Q: The target is a single-stranded DNA-binding protein from Bacteroidales: MNKVFLVGNVGKDPEVKYLDQGKVVATFPVATTERGFTAPDGTVVQPQTEWHKVVAWGHSAKFAEQYIKCGNKVFIEGKLSTRSWVDSAGVTRYSTEVVVVNMEGMTAGKPKEDEAPMPNTPPF

The starting design is an antibody Fv, numbered sequentially along each chain: VH: EVQLLESGGGLVQPGGSLRLSCAASGFTFSSYAMSWVRQAPGKGLEWVSTIFGGSDLIYDAESVKGRFTISRDNSKNTLYLQMNSLRAEDTAVYYCAKDTLGASKGNKSDLEFPWGQGTLVTVSS VL: QSALTQPRSVSGSPGQSVTISCTGTRSDNINLKLVSWYQQHPGKAPKVIIYDVSKRPSGVPDRFSGSKSGNTASLTISGLQAEDEADYYCSAHAGNSELFGGGTKVTVL

Predicted complex (target, then binder):
Amino acid sequence: MNKVFLVGNVGKDPEVKYLDQGKVVATFPVATTERGFTAPDGTVVQPQTEWHKVVAWGHSAKFAEQYIKCGNKVFIEGKLSTRSWVDSAGVTRYSTEVVVVNMEGMTAGKPKEDEAPMPNTPPF
Amino acid sequence: EVQLLESGGGLVQPGGSLRLSCAASGFTFSSYAMSWVRQAPGKGLEWVSTIFGGSDLIYDAESVKGRFTISRDNSKNTLYLQMNSLRAEDTAVYYCAKDTLGASKGNKSDLEFPWGQGTLVTVSS
Amino acid sequence: QSALTQPRSVSGSPGQSVTISCTGTRSDNINLKLVSWYQQHPGKAPKVIIYDVSKRPSGVPDRFSGSKSGNTASLTISGLQAEDEADYYCSAHAGNSELFGGGTKVTVL
Repeated sequence: MNKVFLVGNVGKDPEVKYLDQGKVVATFPVATTERGFTAPDGTVVQPQTEWHKVVAWGHSAKFAEQYIKCGNKVFIEGKLSTRSWVDSAGVTRYSTEVVVVNMEGMTAGKPKEDEAPMPNTPPF
Repeated sequence: EVQLLESGGGLVQPGGSLRLSCAASGFTFSSYAMSWVRQAPGKGLEWVSTIFGGSDLIYDAESVKGRFTISRDNSKNTLYLQMNSLRAEDTAVYYCAKDTLGASKGNKSDLEFPWGQGTLVTVSS
Repeated sequence: QSALTQPRSVSGSPGQSVTISCTGTRSDNINLKLVSWYQQHPGKAPKVIIYDVSKRPSGVPDRFSGSKSGNTASLTISGLQAEDEADYYCSAHAGNSELFGGGTKVTVL
């Protein structure tokens, strides 16, 4: 089984690419933060943040394009995928991605019905 | 003490290259987005580029895209900016900054957003 | 031209309040939720004084406050002091980019 669940904050608006044969991909960073705490002996442990590269395909990519914005809280159900390449200096580099299976926006504590969605295809 | 210290600025001819470095200390470097922001003499602030904790999560301003490359080495707590094909309009003080992106969620009243003191890049014949 | 418009200058006497506006167009202000404000004294690096519209980093006095309404974010400095004389910049996100306002010089009379 390869499953990961994230609840976190979006660090940038999704970068969306429309590829050949109708494929579409969206990529955006999501931060998860472990809370800090004070131990019984008075020691303070600071919050710790991890940034995840989130990749969405097809319908999930179109949802991300329309509804996911920088600063939004998001729920992601996905799977880990690691790719590698050799950079121009000959060094092998790795990227671990969270590939979306399911995704939900979590920024609306109350309905914000006056909030306009981002247009899909403005000419600018 | 949380510190950012830039280096690598200098005088360079148009079309030339420079590599800026920023040494970070006093915080968990890999947990934070890092940015370069520049300021031309007598002018305002201009965002240049941002890199998140993952080394391939990179965002560039249109004015530098294809010419400048941000990178980081989390094992050395160091941020870099490789600047190629430099132009006169790239003349500025370049600041290294811990970015405010995503700060609203897990880091409340104690979060700090340090900036370095800047390094001057002059592009002139 | 910056897509975030600030007044070029504002002034006030010690003890008074000044307010700096940061206004964008609808298309440029997609995410005013993440407005930050920066203070820059001459010859010094900028310092973050407000993030996420209204939150203060550690060490920033509570006389600095931020707010937003519509397409405009505001920084208010109450109880104006001589050391508040500086340049102030707002920033916001538009698409994959960060934008800075043109800056506002605060003068203490």

How does it sit?

A: Heavy Phe52, Leu57 and Tyr59 gather around target Pro29, flanked by heavy Asp56, while heavy Ser31 hydrogen-bonds to target Thr49 and Trp51. The light chain meets target Lys12, Cys70 and Gly71. All structures and outcomes here are computed predictions, not measurements.

Q: The first candidate has phenylalanine in place of heavy Tyr59, which rests on target Lys12 and Pro29, and proline in place of heavy Gly102, which grazes target Trp51. Does that sacrifice binding strength?

A: Yes, predicted strength falls sharply, and no reliable pose emerges. The missing hydroxyl or a stiffened loop could be responsible.

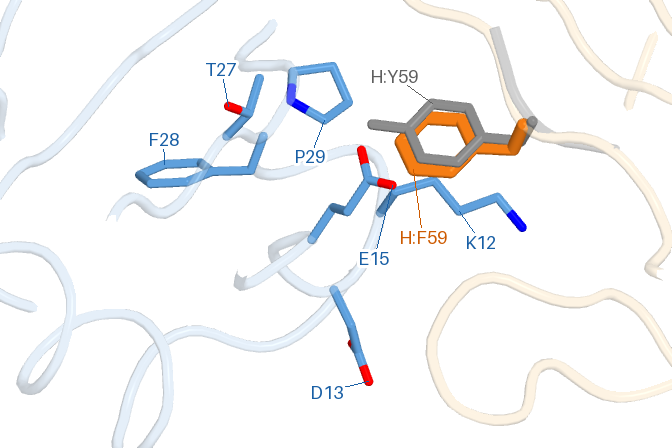
Phenylalanine (orange) in place of heavy Tyr59 (gray), with target residues including Lys12 and Pro29 in blue. The close-ups each come from a single predicted structure, whose polar contacts are dashed; some don't hold up in repeat predictions, and the text doesn't count them.

Q: Take leucine in place of heavy Phe52, which contacts target Gly11, Lys12, Pro29 and Trp51, and serine in place of heavy Asp56, which salt-bridges target Lys53 and Arg83 and hydrogen-bonds to Ser95. Weaker or stronger?

A: Much weaker, most likely, with no dependable placement. Both side chains shrink, plausibly leaving too little against the target.

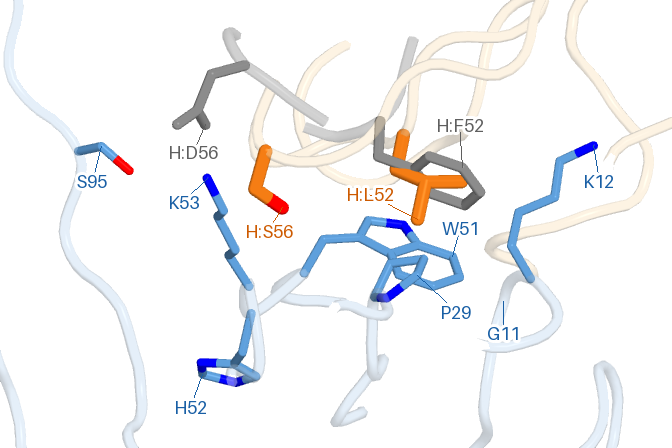
Leucine and serine in place of heavy Phe52 and Asp56, overlaid on the earlier pose by target Trp51 and Lys53.

Q: Next come tyrosine in place of heavy Asp56, isoleucine in place of heavy Gly102, and glutamine in place of heavy Leu57, which lies against target Pro29 and Lys53. Is this a weaker binder?

A: Yes, far weaker in prediction, and its position is uncertain. Crowding or the loss of a nonpolar contact might explain it.

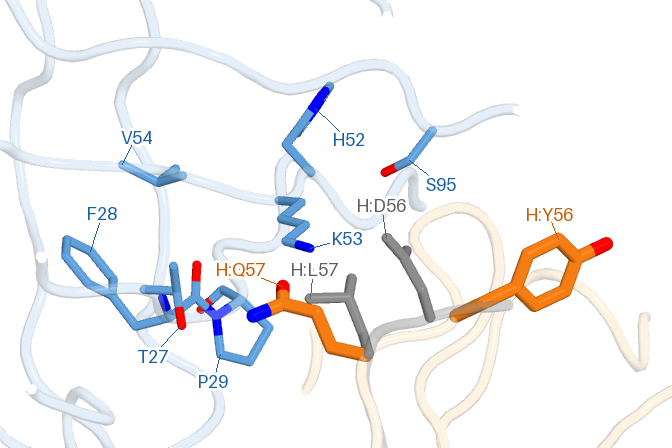
Tyrosine and glutamine in place of heavy Asp56 and Leu57, with target Pro29, Lys53 and Ser95.

Q: Is complex formation favoured by tryptophan in place of that same heavy Leu57, plus glutamate in place of heavy Lys105, which brushes target Asn9?

A: Strongly disfavoured, as modelled, with no convincing pose. Tryptophan may be too bulky, though the charge reversal could also matter.

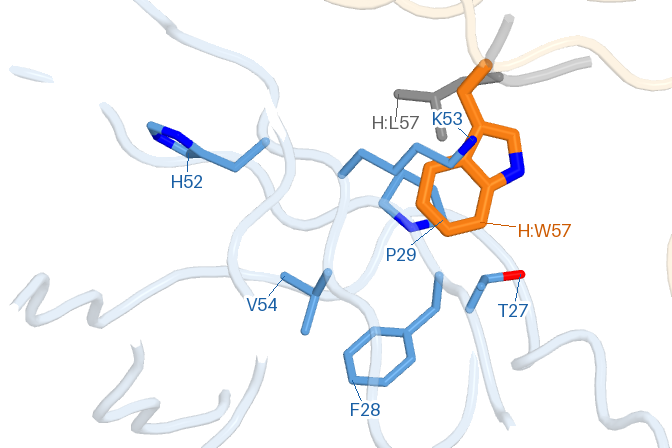
Tryptophan in place of heavy Leu57, with target Pro29 and Lys53.

Q: What is the impact of valine in place of heavy Tyr59, with glutamine in place of light Leu34, which covers target Cys70 and Gly71?

A: Very negative, most likely. The pose is unresolved; perhaps a shorter side chain and a more polar one loosen both patches.

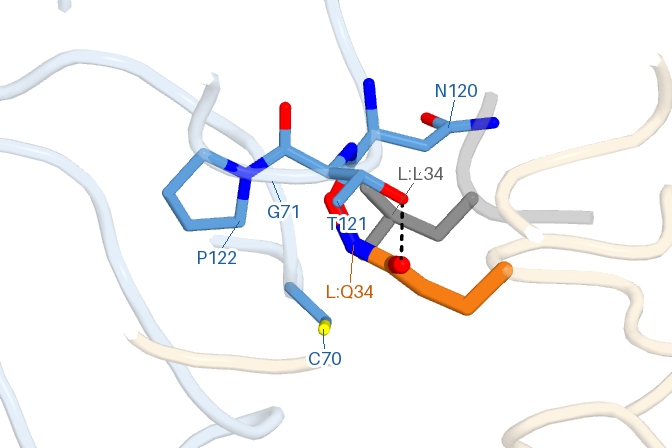
Glutamine in place of light Leu34, with target Cys70 and Gly71.

Q: Back beside target Pro29, does lysine in place of heavy Leu57, with isoleucine in place of heavy Tyr59, sacrifice strength?

A: Yes, the computed loss is large, leaving no trustworthy pose. The lysine may repel target Lys53, and isoleucine lacks tyrosine's flat ring.

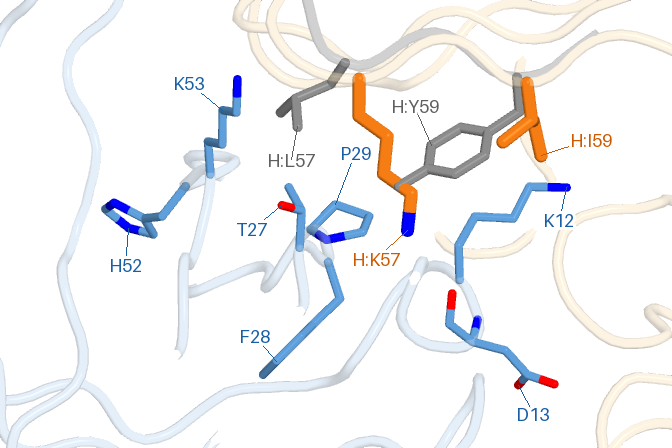
Lysine and isoleucine in place of heavy Leu57 and Tyr59, overlaid on the earlier pose by target Pro29 and Lys53.

Q: Would aspartate in place of heavy Tyr59, with isoleucine in place of light Leu34, bind weaker or stronger?

A: Far weaker, by prediction, again without a settled pose. Aspartate may suit nonpolar target Pro29 poorly, but its effect isn't isolated. The starting design remains the current lead.

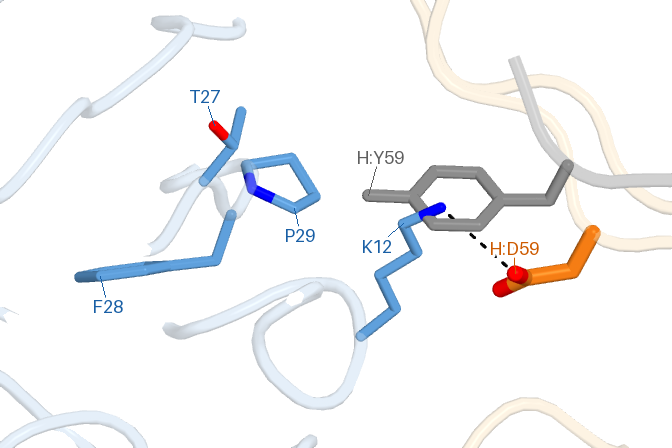
Aspartate in place of heavy Tyr59, with target Lys12 and Pro29.

Q: Consider tyrosine in place of heavy Gly102, near target Trp51, and asparagine in place of heavy Gly106, which has no lasting contact. Is this candidate weaker?

A: Not weaker, just about equivalent in prediction, so neither edit is kept. Neither new residue engages steadily, although the pose shifts, bringing heavy Leu101 against target Gly11 and heavy Asn107 against target Pro47. Glycine seems dispensable at both positions.

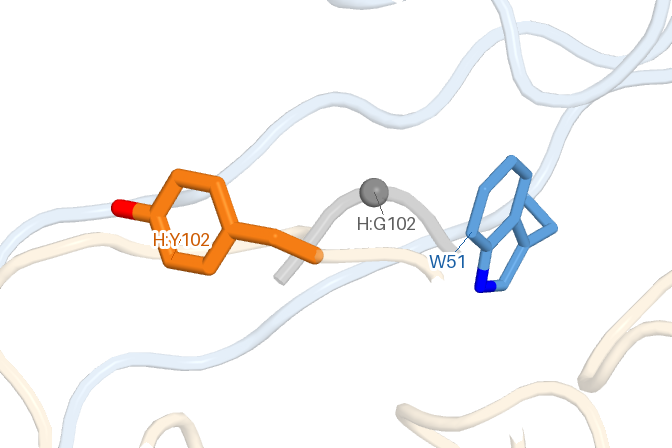
Tyrosine in place of heavy Gly102, with target Trp51.

Q: Now methionine goes in place of both heavy Leu57, on target Pro29 and Lys53, and heavy Leu101, which skims target Gly11, Trp51 and Cys70. Is complex formation favoured or disfavoured?

A: Favoured, as modelled, making this the current lead. Heavy Met57 keeps leucine's contacts and adds target Trp51 and His52, while heavy Met101 settles onto target Gly11 and Cys70. Longer, flexible nonpolar chains probably follow this surface better, though neither edit can take sole credit.

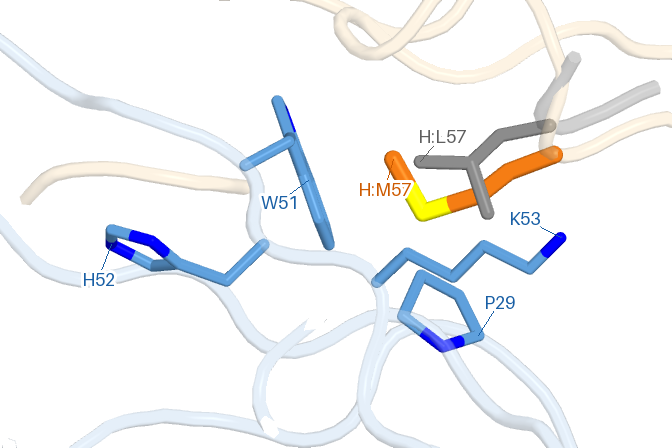
Methionine in place of heavy Leu57, with target Pro29, Trp51, His52 and Lys53.

Q: How would you describe the impact of tyrosine in place of heavy Phe52, by target Gly11 and Trp51, and asparagine in place of light Gly95, which just reaches target Asp13?

A: Negative, most likely, so the current lead stands. Heavy Tyr52 retains the ring's contacts and hydrogen-bonds to target Gly11's backbone, light Asn95 grazes target Lys12 and Asp13, and the pose moves. These contacts don't explain the decline.

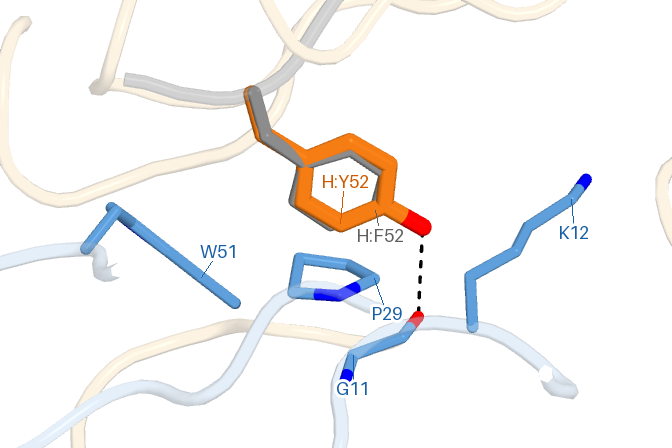
Tyrosine in place of heavy Phe52, with target Gly11 and Trp51.

Q: This candidate has threonine in place of heavy Ser104, which hydrogen-bonds to target Thr49; glutamate in place of light His93, which brushes target Lys12 and Cys70; and glutamine in place of light Asn96, whose backbone hydrogen-bonds to target Lys12. Is strength sacrificed?

A: No, predicted strength improves, and all three join the current lead. Light Glu93 presses against target Cys70 and Lys12, salt-bridging that lysine as light Glu98 lets go. Light Gln96 keeps the backbone bond, adds hydrogen bonds to the target backbone at Asp13 and Pro14, and meets Glu15. Heavy Thr104 touches target Thr33 and holds Thr49 through its side chain alone. Charge pairing and glutamine's reach may both help.

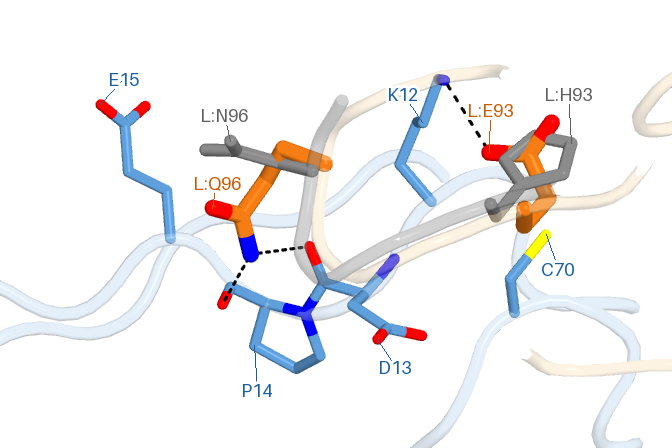
Glutamate and glutamine in place of light His93 and Asn96, with target Lys12 through Glu15 and Cys70.

Q: With glycine in place of heavy Ser55, which lacks steady contacts, and phenylalanine in place of light Leu34, over target Cys70 and Gly71, is binding weaker or stronger?

A: Stronger, by prediction, and both carry forward. Light Phe34 covers the same residues, and heavy Gly55 stays unengaged. As the pose shifts, heavy Asp56 nestles against target Lys53 and Ser95 but loses its Lys53 salt bridge and Trp85 contact, and heavy Met57 trades target Trp51 for Thr27. A broad ring may suit the exposed backbone at target Gly71, or glycine may relax the heavy loop.

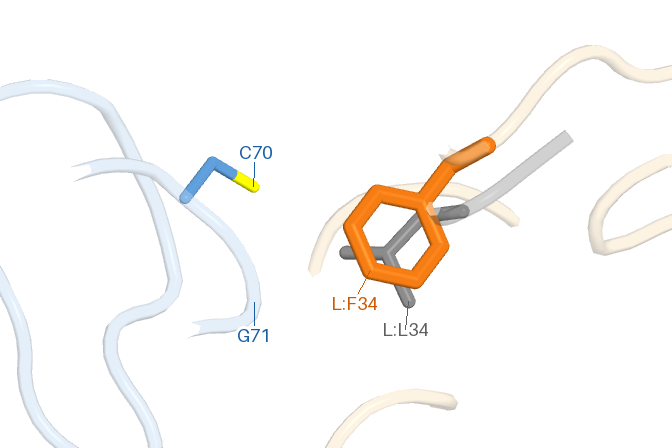
Phenylalanine in place of light Leu34, with target Cys70 and Gly71.

Q: Suppose tryptophan goes in place of heavy Ala33, which skims target Trp51, histidine in place of the unengaged heavy Gly106, and tyrosine in place of light Gly95, near target Asp13. Is that a weaker binder?

A: Yes, it is expected to be much weaker than the current lead, with no clear placement. Three large rings may overcrowd the interface or distort the loops.

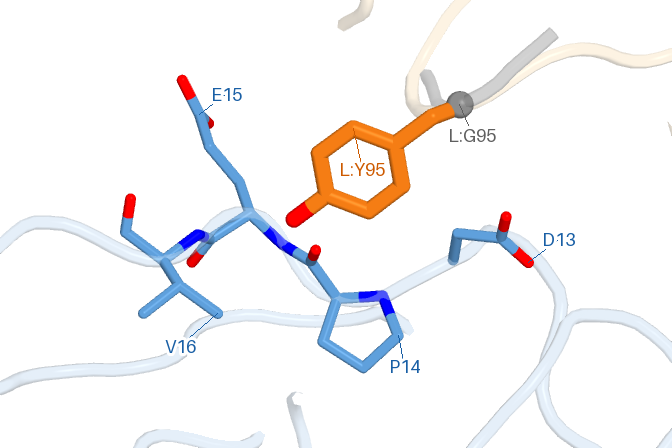
Tyrosine in place of light Gly95, overlaid on the earlier pose by target Asp13 through Val16.

Q: Is complex formation favoured by glutamate in place of heavy Phe52 and serine in place of heavy Gly102, both neighbours of target Trp51?

A: Heavily disfavoured, as computed. In a shifted pose, heavy Glu52 keeps target Pro29 and Trp51 but loses Gly11 and Lys12, and heavy Ser102 holds nothing steadily. Heavy Tyr59 gains target Pro29, while heavy Asp56 stops packing against target Ser95. A charge probably fits poorly where the ring lies.

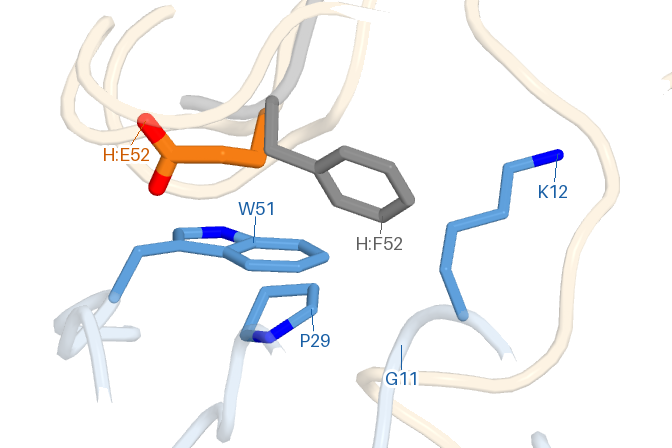
Glutamate in place of heavy Phe52, with target Gly11, Lys12, Pro29 and Trp51.

Q: Which design comes out best?

A: The one with heavy Gly55, Met57, Met101 and Thr104 and light Phe34, Glu93 and Gln96. Its predicted binding is far better than the start's, with a confidently modelled interface: VH: EVQLLESGGGLVQPGGSLRLSCAASGFTFSSYAMSWVRQAPGKGLEWVSTIFGGGDMIYDAESVKGRFTISRDNSKNTLYLQMNSLRAEDTAVYYCAKDTMGATKGNKSDLEFPWGQGTLVTVSS VL: QSALTQPRSVSGSPGQSVTISCTGTRSDNINLKFVSWYQQHPGKAPKVIIYDVSKRPSGVPDRFSGSKSGNTASLTISGLQAEDEADYYCSAEAGQSELFGGGTKVTVL

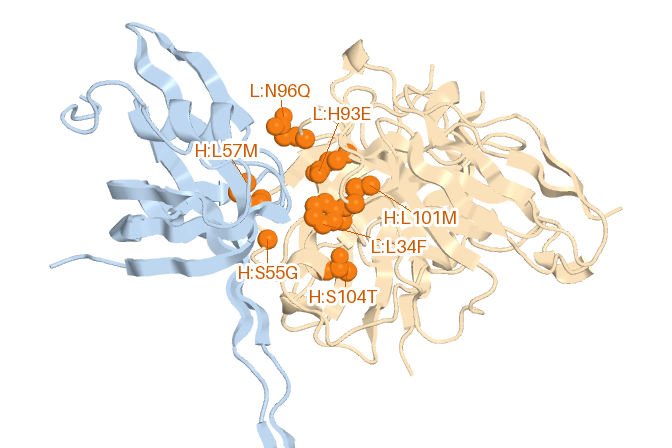
The whole final complex, target pale blue and binder pale orange, with side chains that differ from the start as orange spheres.

Q: What does this target want from a binder?

A: The predictions favour nonpolar cover around target Pro29: phenylalanine at heavy 52, flexible methionine at heavy 57, and tyrosine at heavy 59 against neighbouring target Lys12. Heavy Ser31 and Asp56 supply hydrogen bonds. In the light chain, they favour an aromatic ring at 34 over target Cys70 and Gly71, glutamine at 96 reaching the target backbone, and glutamates at 93 and 98. Both salt-bridge target Lys12 in the final model, although light Glu93 sits near the like-charged target Asp13.

They argue against replacing heavy Phe52, Asp56 or Tyr59, putting polar, charged or very bulky residues at heavy 57, and adding several rings where small residues sit. Since every candidate combines edits, each single-position preference remains an inference.